Substitutions in a nanobody against a bacterial response regulator receiver protein

A tryptophan on an accessible β-strand marked the site where a nanobody (VHH) met its target, a bacterial response regulator receiver protein. Every structure and effect described here came from computed models of the interface, not from measurement.

Target sequence: MKIVTFCNIDEKLLDSSFTVESYEETSGEADIAIIDINSIFDFEENKATSCKAKYVSIAVLDDQDDYDAFKNFGIDAWIKHEDLSKINELITVLNKRFLS

Starting nanobody: EVQLVESGGGVVQPGGSLRLSCAASGFTFSSYGMSWVRQAPGKGPEWVSSISDNGSIQLYADSVKGRFTISRDNSKNTLYLQMNSLRPEDTALYYCARDDLPIGAGDFDVSSQGTLVTVSS

Folding the sequences together gives this model.
Amino acid sequence: MKIVTFCNIDEKLLDSSFTVESYEETSGEADIAIIDINSIFDFEENKATSCKAKYVSIAVLDDQDDYDAFKNFGIDAWIKHEDLSKINELITVLNKRFLS
Amino acid sequence: EVQLVESGGGVVQPGGSLRLSCAASGFTFSSYGMSWVRQAPGKGPEWVSSISDNGSIQLYADSVKGRFTISRDNSKNTLYLQMNSLRPEDTALYYCARDDLPIGAGDFDVSSQGTLVTVSS
Repeated sequence: MKIVTFCNIDEKLLDSSFTVESYEETSGEADIAIIDINSIFDFEENKATSCKAKYVSIAVLDDQDDYDAFKNFGIDAWIKHEDLSKINELITVLNKRFLS
Repeated sequence: EVQLVESGGGVVQPGGSLRLSCAASGFTFSSYGMSWVRQAPGKGPEWVSSISDNGSIQLYADSVKGRFTISRDNSKNTLYLQMNSLRPEDTALYYCARDDLPIGAGDFDVSSQGTLVTVSS
């Protein structure tokens, strides 16, 4: 499974079996994109070259006001920054529900 | 006894909004992920949205993302679905379900009876 990041995330939180690349350095074909409010325009500009045609987006929120700003950009899943310790469980669920 | 009782369904015009509620009792609501599921006439169940036990994780089906918002108030043992920009294709029986995973989107072990939402002009 390949993950592309559009925001700073501690890669130690991610399962070591995942291939994790920054959108600036990716070879493309990511299954999952991780974004935040500061990277939504970088994501929109680069998603076609960074991601597979069928991919899943995760938006990392600092608070609920970020949700209102993002909700119309077609994000599949939302996680608060404070709960990023659950990111691998979320990726497992998203793989089962959207990518399998 | 575990119970989920939903409300808020009805008839609405295309482009309209409805807010569904699901009142939970008989279990520790804040320990479970919750989901909304819908079933259109003559079709199988379709998962709509899920929310984690503390609300920090939210998931949406492609057919509803950007239009629907799931939320919960653990102090009131209540799950909500705000439905905006409704379309005729959203016509279905909507029910809430308790998820067997705290983050939501696992298998459902308890569900409500459902509330009918009809979107027609």

Numbering runs sequentially along each chain, without an antibody scheme. The binder's Ser56, Gln58 and Tyr60 paired backbone to backbone with the target's Lys80, Trp78 and Asp76. The binder's third hypervariable loop, CDR3, lay against the target helix carrying Val93, Lys96 and Arg97. Each step modified the incumbent, the best design so far, and was judged against it.

1. Asp107Glu lengthened a CDR3 acid that only grazed target Lys96. The takeaway was that predicted binding deteriorated, so the starting design stayed. The variant could not be placed reliably on the target, leaving the loss unexplained.

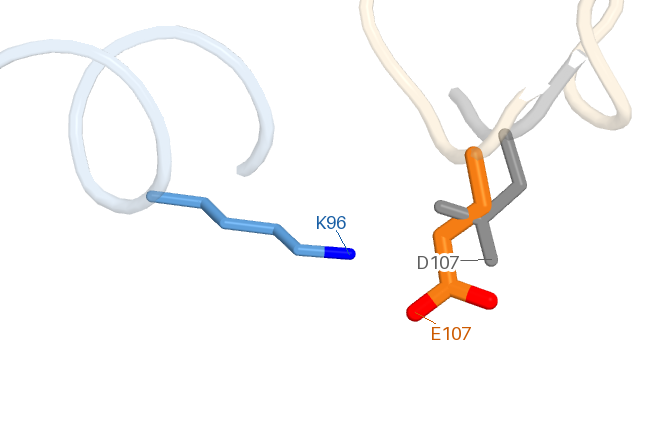
Asp107Glu near target Lys96, with the old side chain in gray, the new one in orange and the target's residues in blue. Each close-up shows one of several predicted models, with close polar atoms joined by dashes; the discussion ignores those that don't recur across predictions.

2. Asn54Phe put an aromatic ring in the binder's CDR2 loop, replacing an amide that hydrogen-bonded to target Asp83. This variant was one to drop, predicted to bind far worse. No dependable pose emerged, but phenylalanine's side chain cannot donate that hydrogen bond, a likely cause.

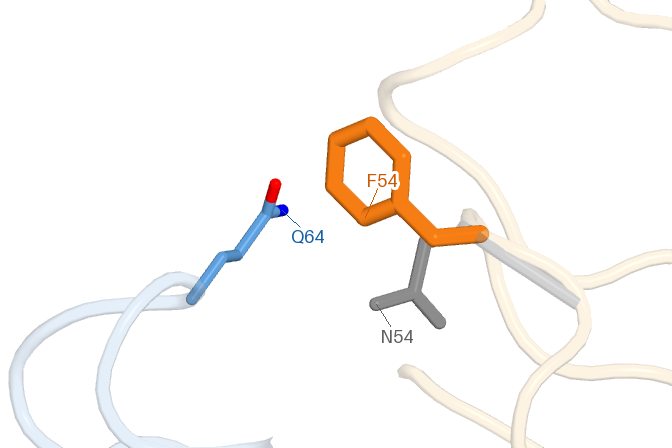
Asn54Phe near target Gln64, with the old binder laid onto the new pose.

3. Asn54Asp exchanged the same amide, the partner of target Asp83, for a similarly shaped acid. Predicted affinity decreased sharply, and asparagine stayed. The pose was again uncertain. Matching the shape was evidently insufficient, probably because the donor was gone and like charges would repel.

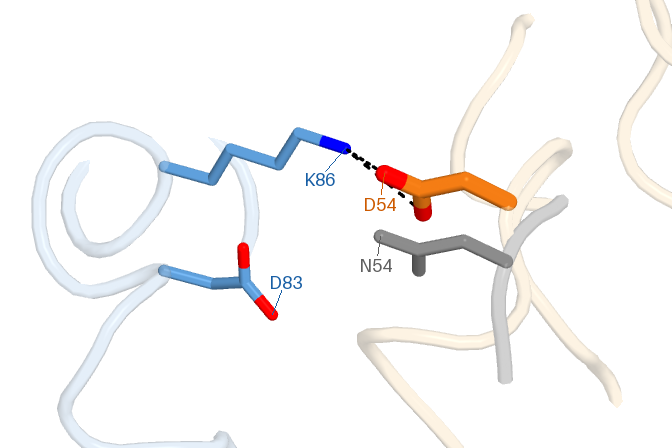
Asn54Asp beside target Asp83 and Lys86.

4. Asp53Asn neutralized the binder's neighboring acid, which formed a salt bridge with target Lys86. Frankly, the mutant looked like a large setback in the prediction and was discarded. Its placement was unreliable, but so large an effect from so similar a side chain suggested that the charge mattered.

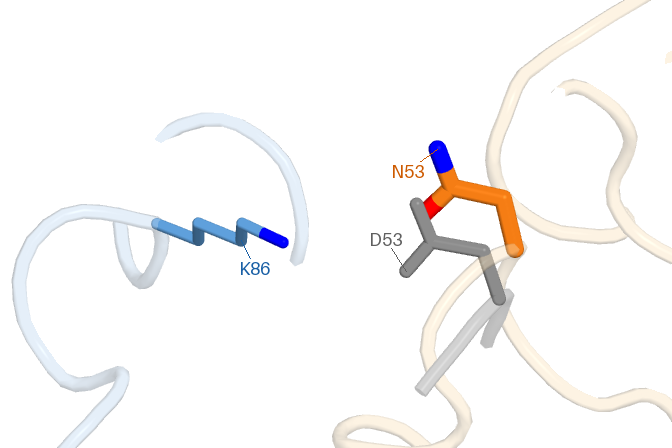
Asp53Asn beside target Lys86.

5. Asn54Asp/Pro102Phe/Gly104Pro/Ala105Pro altered both loops. Asn54 had bonded to target Asp83, Pro102 had no consistent partner, Gly104 brushed target Val93, and Ala105 rested on target Arg97 with a backbone hydrogen bond. The calculations indicated that the set strongly disfavored complex formation, and it was rejected. No trustworthy pose resulted. Asn54Asp had been damaging alone, so the CDR3 changes could not be judged.

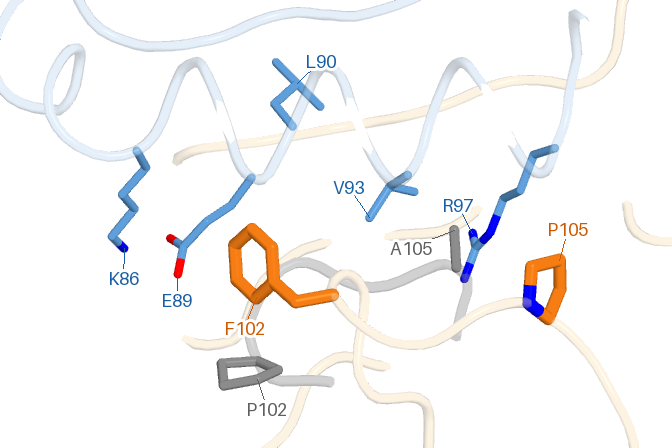
Pro102Phe/Ala105Pro near target Glu89, Val93 and Arg97, with the old binder laid onto the new pose.

6. Gln58Met changed the binder residue that both paired with the backbone of target Trp78 and lay against it. Applied to this nanobody, it yielded a much tighter predicted binder, which became the incumbent. Methionine kept both interactions, although binder Tyr60 lost its hydrogen bond to target Tyr67. A nonpolar side chain probably suited the tryptophan's surface better than an amide, which is costly to withdraw from water.

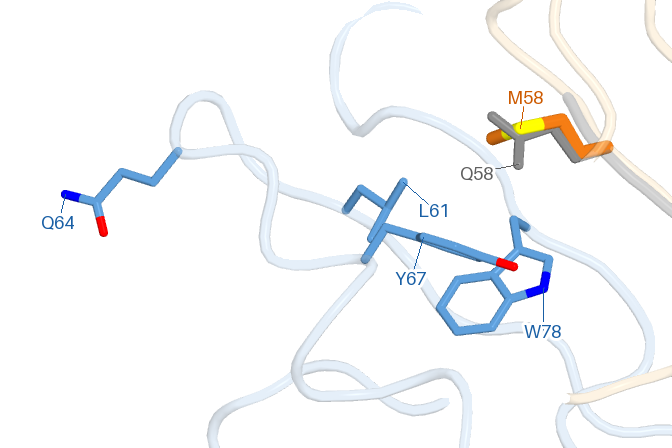
Gln58Met among target Leu61, Gln64, Tyr67 and Trp78.

7. Ile103Leu moved the branch point of a CDR3 side chain resting on target Glu89, Leu90 and Val93. In short, predicted binding held about steady, and isoleucine stayed. Leucine reached Glu89 and Val93 but not Leu90, suggesting that this patch did not demand an exact shape.

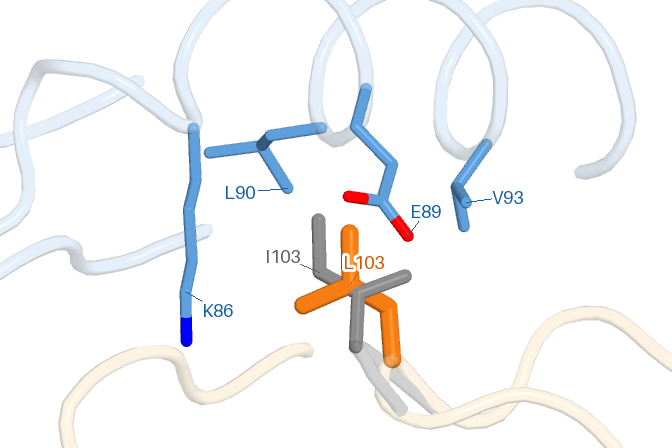
Ile103Leu near target Lys86, Glu89, Leu90 and Val93.

8. Asp53Trp placed a bulky ring where the binder's acid had paired with target Lys86. The variant was dropped, with far worse computed binding. It had no convincing pose. Bulk may have contributed, but the loss of charge was what it shared with Asp53Asn.

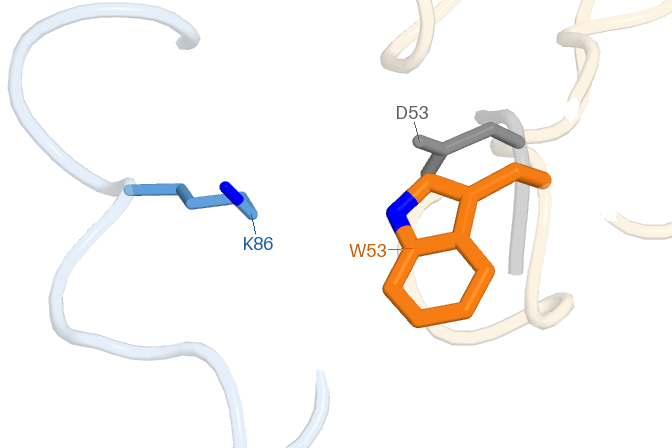
Asp53Trp beside target Lys86.

9. Gly106Gln added a side chain to a CDR3 position that skimmed target Arg97. Modelled affinity decreased, so glycine was retained. Glutamine hardly engaged Arg97 either. That arginine gained polar bonds to binder Ser50 and Asp99 but left binder Trp47, while binder Leu59 and Ile103 lost contact with target Leu90 and Glu89, respectively. The lost packing may have outweighed the new bonds.

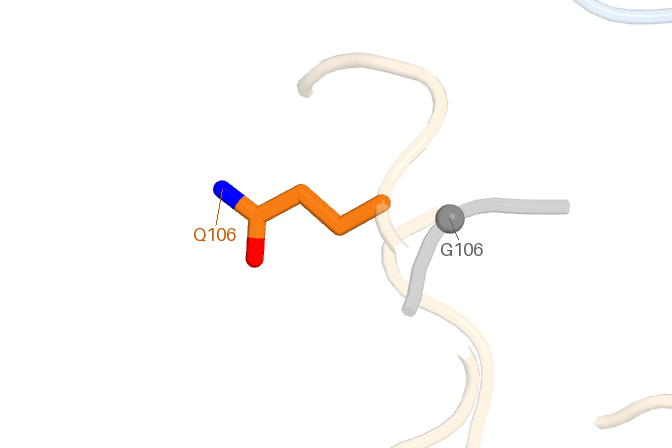
Gly106Gln, with no target residue close enough to be drawn.

10. Ile57Val shortened a binder side chain nestled against target Ile79, Lys86 and Leu90. The mutant looked like a move backward in predicted binding and was set aside. Valine still met Ile79 and Leu90 but missed Lys86, so isoleucine's extra carbon probably filled useful space.

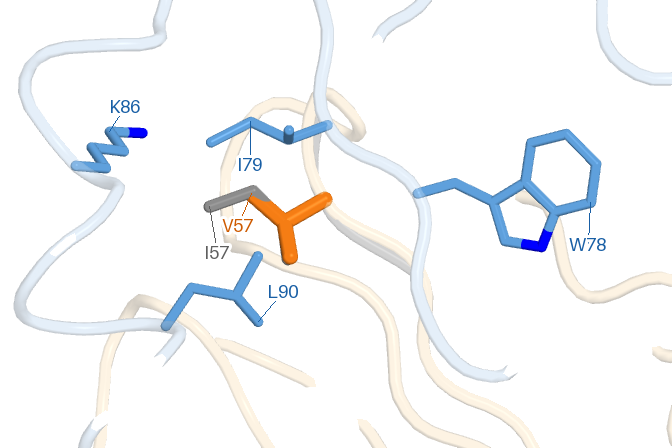
Ile57Val among target Trp78, Ile79, Lys86 and Leu90.

11. Gly55Gln/Ile57Phe/Met58Leu/Ala105Asp came next. Gly55 had grazed target Lys80, Ile57 sat against target Ile79, Lys86 and Leu90, Met58 held target Trp78, and Ala105 by now leaned on target Val93. The calculations indicated much less favorable complex formation, and the incumbent stood. Leu58 preserved the Trp78 interactions, Phe57 missed Lys86, and Asp105 met target Lys96. The binder's Asp53 and Asn54 lost their bonds to target Lys86 and Asp83, a plausible cause that could not be assigned to any one substitution.

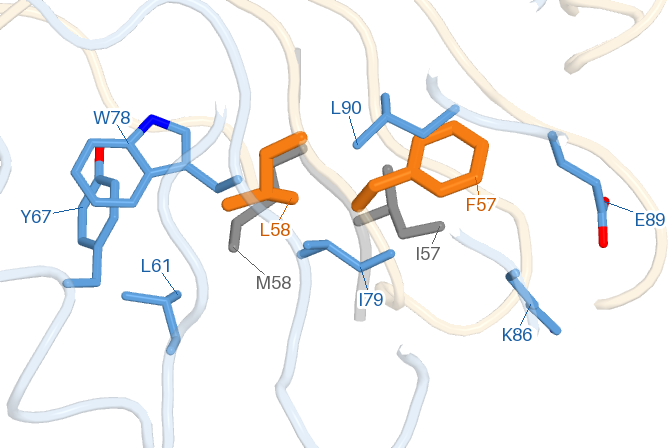
Ile57Phe/Met58Leu near target Tyr67, Trp78, Ile79, Lys86 and Leu90.

12. Gly55Glu introduced an acid at the CDR2 glycine that lightly touched target Lys80. It yielded a far looser predicted binder and was not kept. Glutamate made little of that lysine, binder Asp53 lost its salt bridge, and binder Ile57 and Ile103 both left target Leu90. The turn may have needed glycine's backbone freedom, or tolerated no further negative charge.

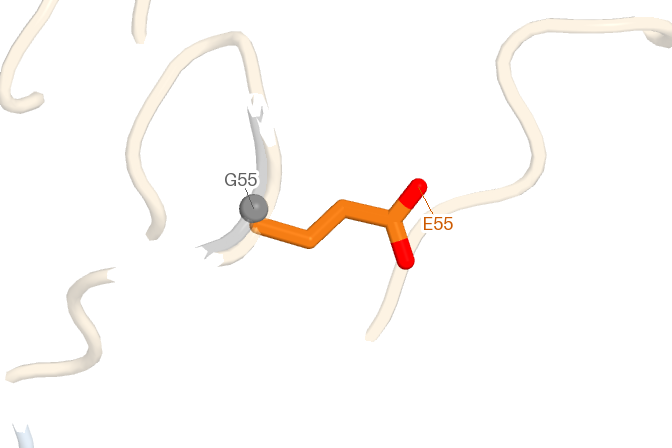
Gly55Glu, with no target residue near enough to appear.

13. Ala105Gly removed the methyl group of a CDR3 residue lying on target Val93. The upshot was that predicted binding improved, and Gly105 joined Met58 in the incumbent. The backbones of binder Gly105 and Gly106 now hydrogen-bonded to target Arg97, and binder Lys65 settled against target Asp76. Added flexibility probably let the loop fit around the arginine.

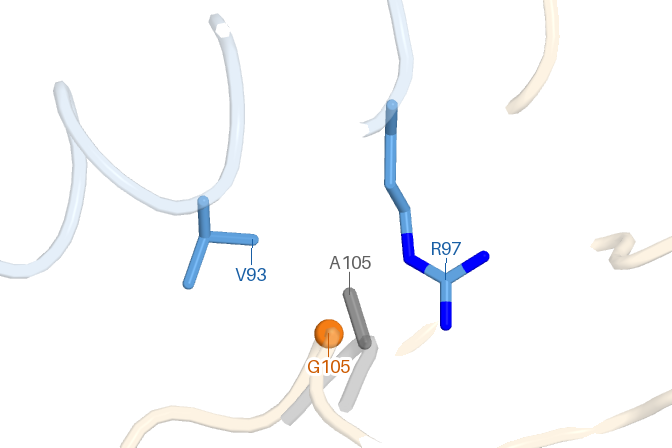
Ala105Gly beside target Val93 and Arg97.

14. Asp107Glu returned in this new background, where the aspartate still only brushed target Lys96. The prediction showed no real gain or loss, so the incumbent remained. Glutamate found no lasting partner, though binder Tyr60 regained its bond to target Tyr67. The contrast with step 1 suggested that a substitution's cost depended on the surrounding sequence.

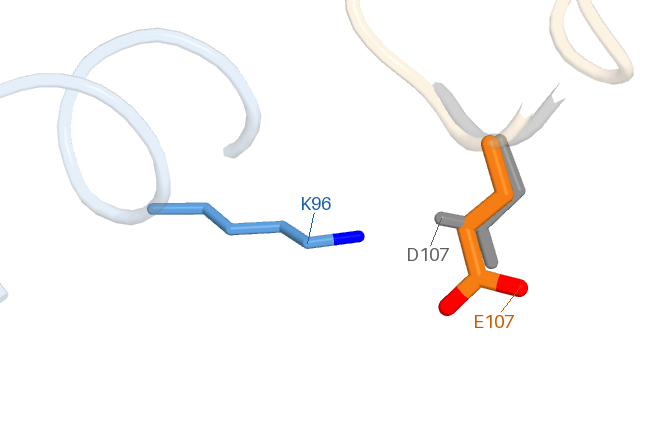
Asp107Glu near target Lys96.

15. Gly106Pro constrained a stretch of binder backbone that hydrogen-bonded to target Arg97. Expected affinity fell steeply, and glycine stayed. Proline made no stable contact with the target. Together with Gly106Gln, this suggested that the loop needed a conformation or close fit best provided by glycine.

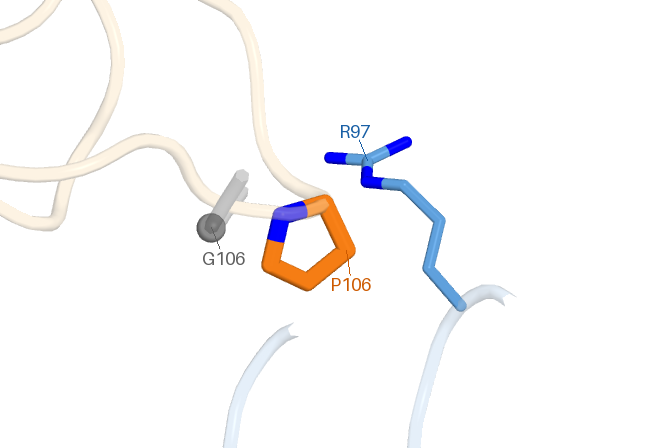
Gly106Pro near target Arg97.

16. Asn54Leu/Gly55Ser/Leu101Lys/Gly105Leu changed both loops. Asn54 and Gly105 had hydrogen-bonded to target Asp83 and Arg97, while Gly55 and Leu101 skimmed target Lys80 and Val93. As modelled, the mutant looked like a major setback and was rejected. Its pose was too uncertain to interpret, although losing Asn54 had already proved costly alone.

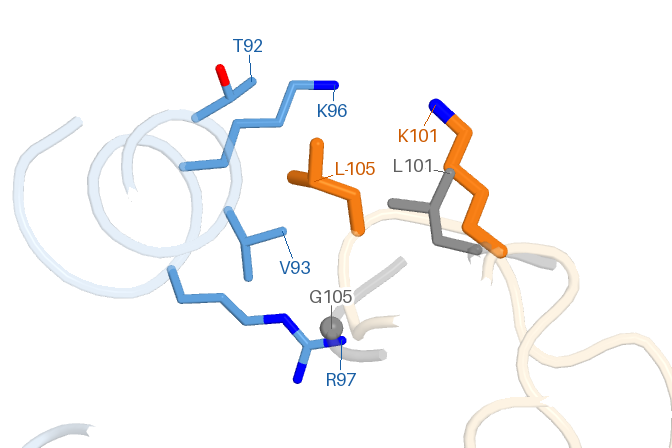
Leu101Lys/Gly105Leu near target Thr92, Val93, Lys96 and Arg97.

17. Met58Phe/Leu101Ser/Asp107Glu/Phe108Tyr changed the binder residue on target Trp78, along with CDR3 residues that had only grazed target Val93, Lys96 and Arg97, respectively. The calculations indicated that the set favored complex formation, and it became the incumbent. Phe58 kept the Trp78 interactions and also reached target Leu61 and Tyr67. Tyr108 and the backbone of binder Gly104 hydrogen-bonded to target Arg97, while binder Gly105 switched to target Lys96. Binder Leu59 traded target Leu90 and Leu94 for Ala77, and Ser101 and Glu107 made little or no contact. The broader ring and the new hydroxyl were both plausible contributors, but this step did not separate them.

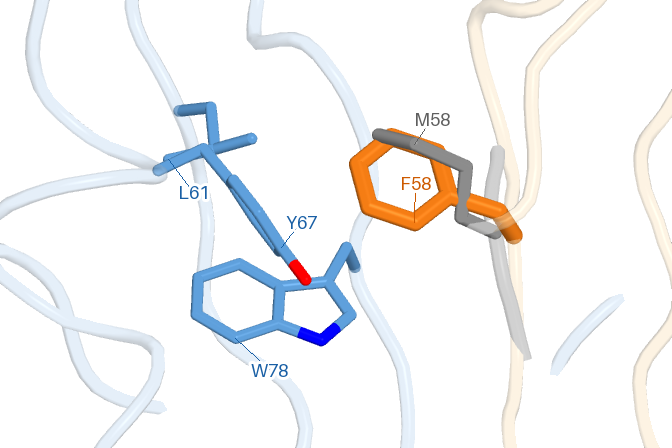
Met58Phe among target Leu61, Tyr67 and Trp78.

18. Ile57Gln/Phe58Leu/Gly104Tyr/Tyr108Trp replaced the binder residues seated on the target's Ile79 and Trp78 patches, and those hydrogen-bonded to target Arg97. It yielded a much looser binder in the prediction and was discarded. Without a credible pose the cause stayed open, though a polar residue at 57 and the loss of tyrosine's hydroxyl were among the suspects.

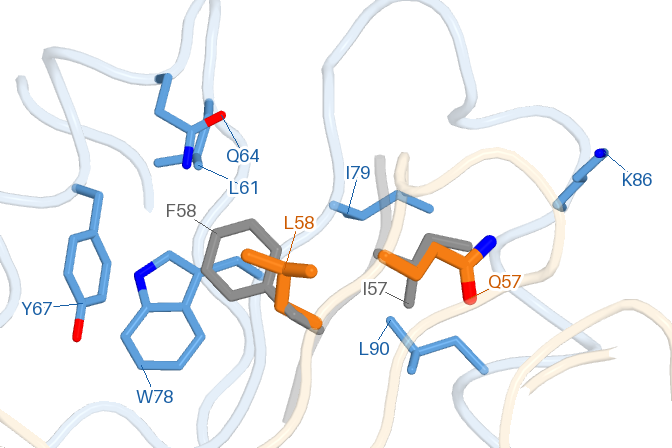
Ile57Gln/Phe58Leu near target Leu61, Tyr67, Trp78, Ile79, Lys86 and Leu90.

19. Phe58Gln restored the original residue where the ring had covered target Leu61, Tyr67 and Trp78. The takeaway was that predicted binding deteriorated greatly, so phenylalanine stayed. Glutamine kept the backbone bond and packing with Trp78 but reached neither neighbor, and binder Leu59 returned to target Leu90 and Leu94. This supported a preference for nonpolar side chains at 58, without ranking phenylalanine against methionine.

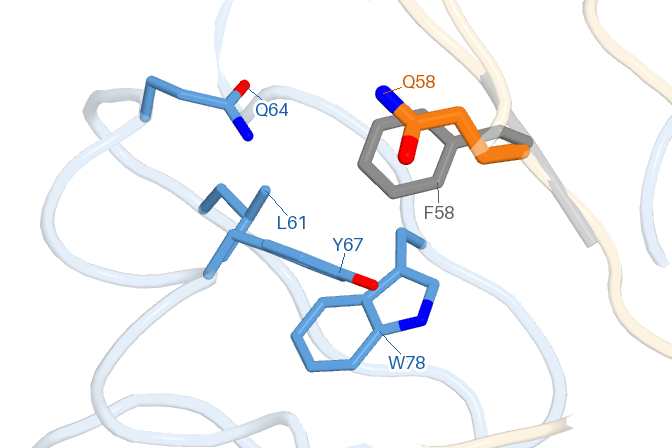
Phe58Gln among target Leu61, Gln64, Tyr67 and Trp78.

The best design was that of step 17. It carried Gln58Phe/Leu101Ser/Ala105Gly/Asp107Glu/Phe108Tyr and was predicted to bind far better than the start, with a confidently modelled interface.

Final nanobody: EVQLVESGGGVVQPGGSLRLSCAASGFTFSSYGMSWVRQAPGKGPEWVSSISDNGSIFLYADSVKGRFTISRDNSKNTLYLQMNSLRPEDTALYYCARDDSPIGGGEYDVSSQGTLVTVSS

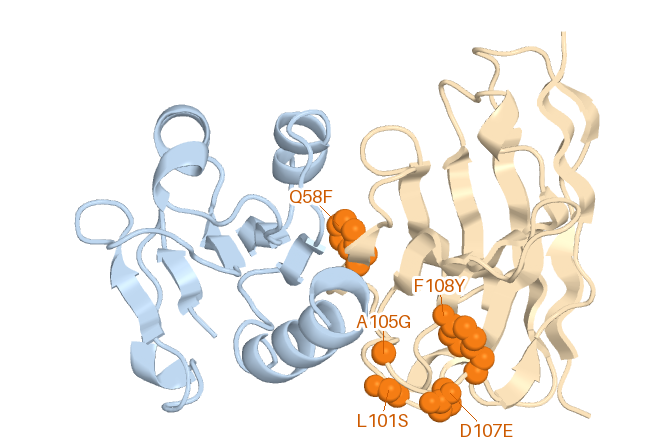
The final complex, with the target in pale blue, the binder in pale orange and side chains that differ from the start as orange spheres.

The predictions favored a binder whose backbone at 56, 58 and 60 paired along the target's Trp78 strand, reinforced by nonpolar side chains. Isoleucine at 57 fitted against target Ile79, Lys86 and Leu90, and phenylalanine or methionine at 58 covered Trp78. Valine at 57 and glutamine at 58 fared worse.

In the binder's adjacent turn, they favored Asn54 as a donor to target Asp83, glycine at 55, and Asp53 near target Lys86, although that salt bridge was not among the final model's contacts. In CDR3, they favored isoleucine or leucine at 103 against target Val93, and glycines at 104 to 106 offering backbone to target Lys96 and Arg97, possibly helped by Tyr108. The changes to avoid were neutralizing binder Asp53, replacing Asn54, and giving Gly55 or Gly106 a side chain.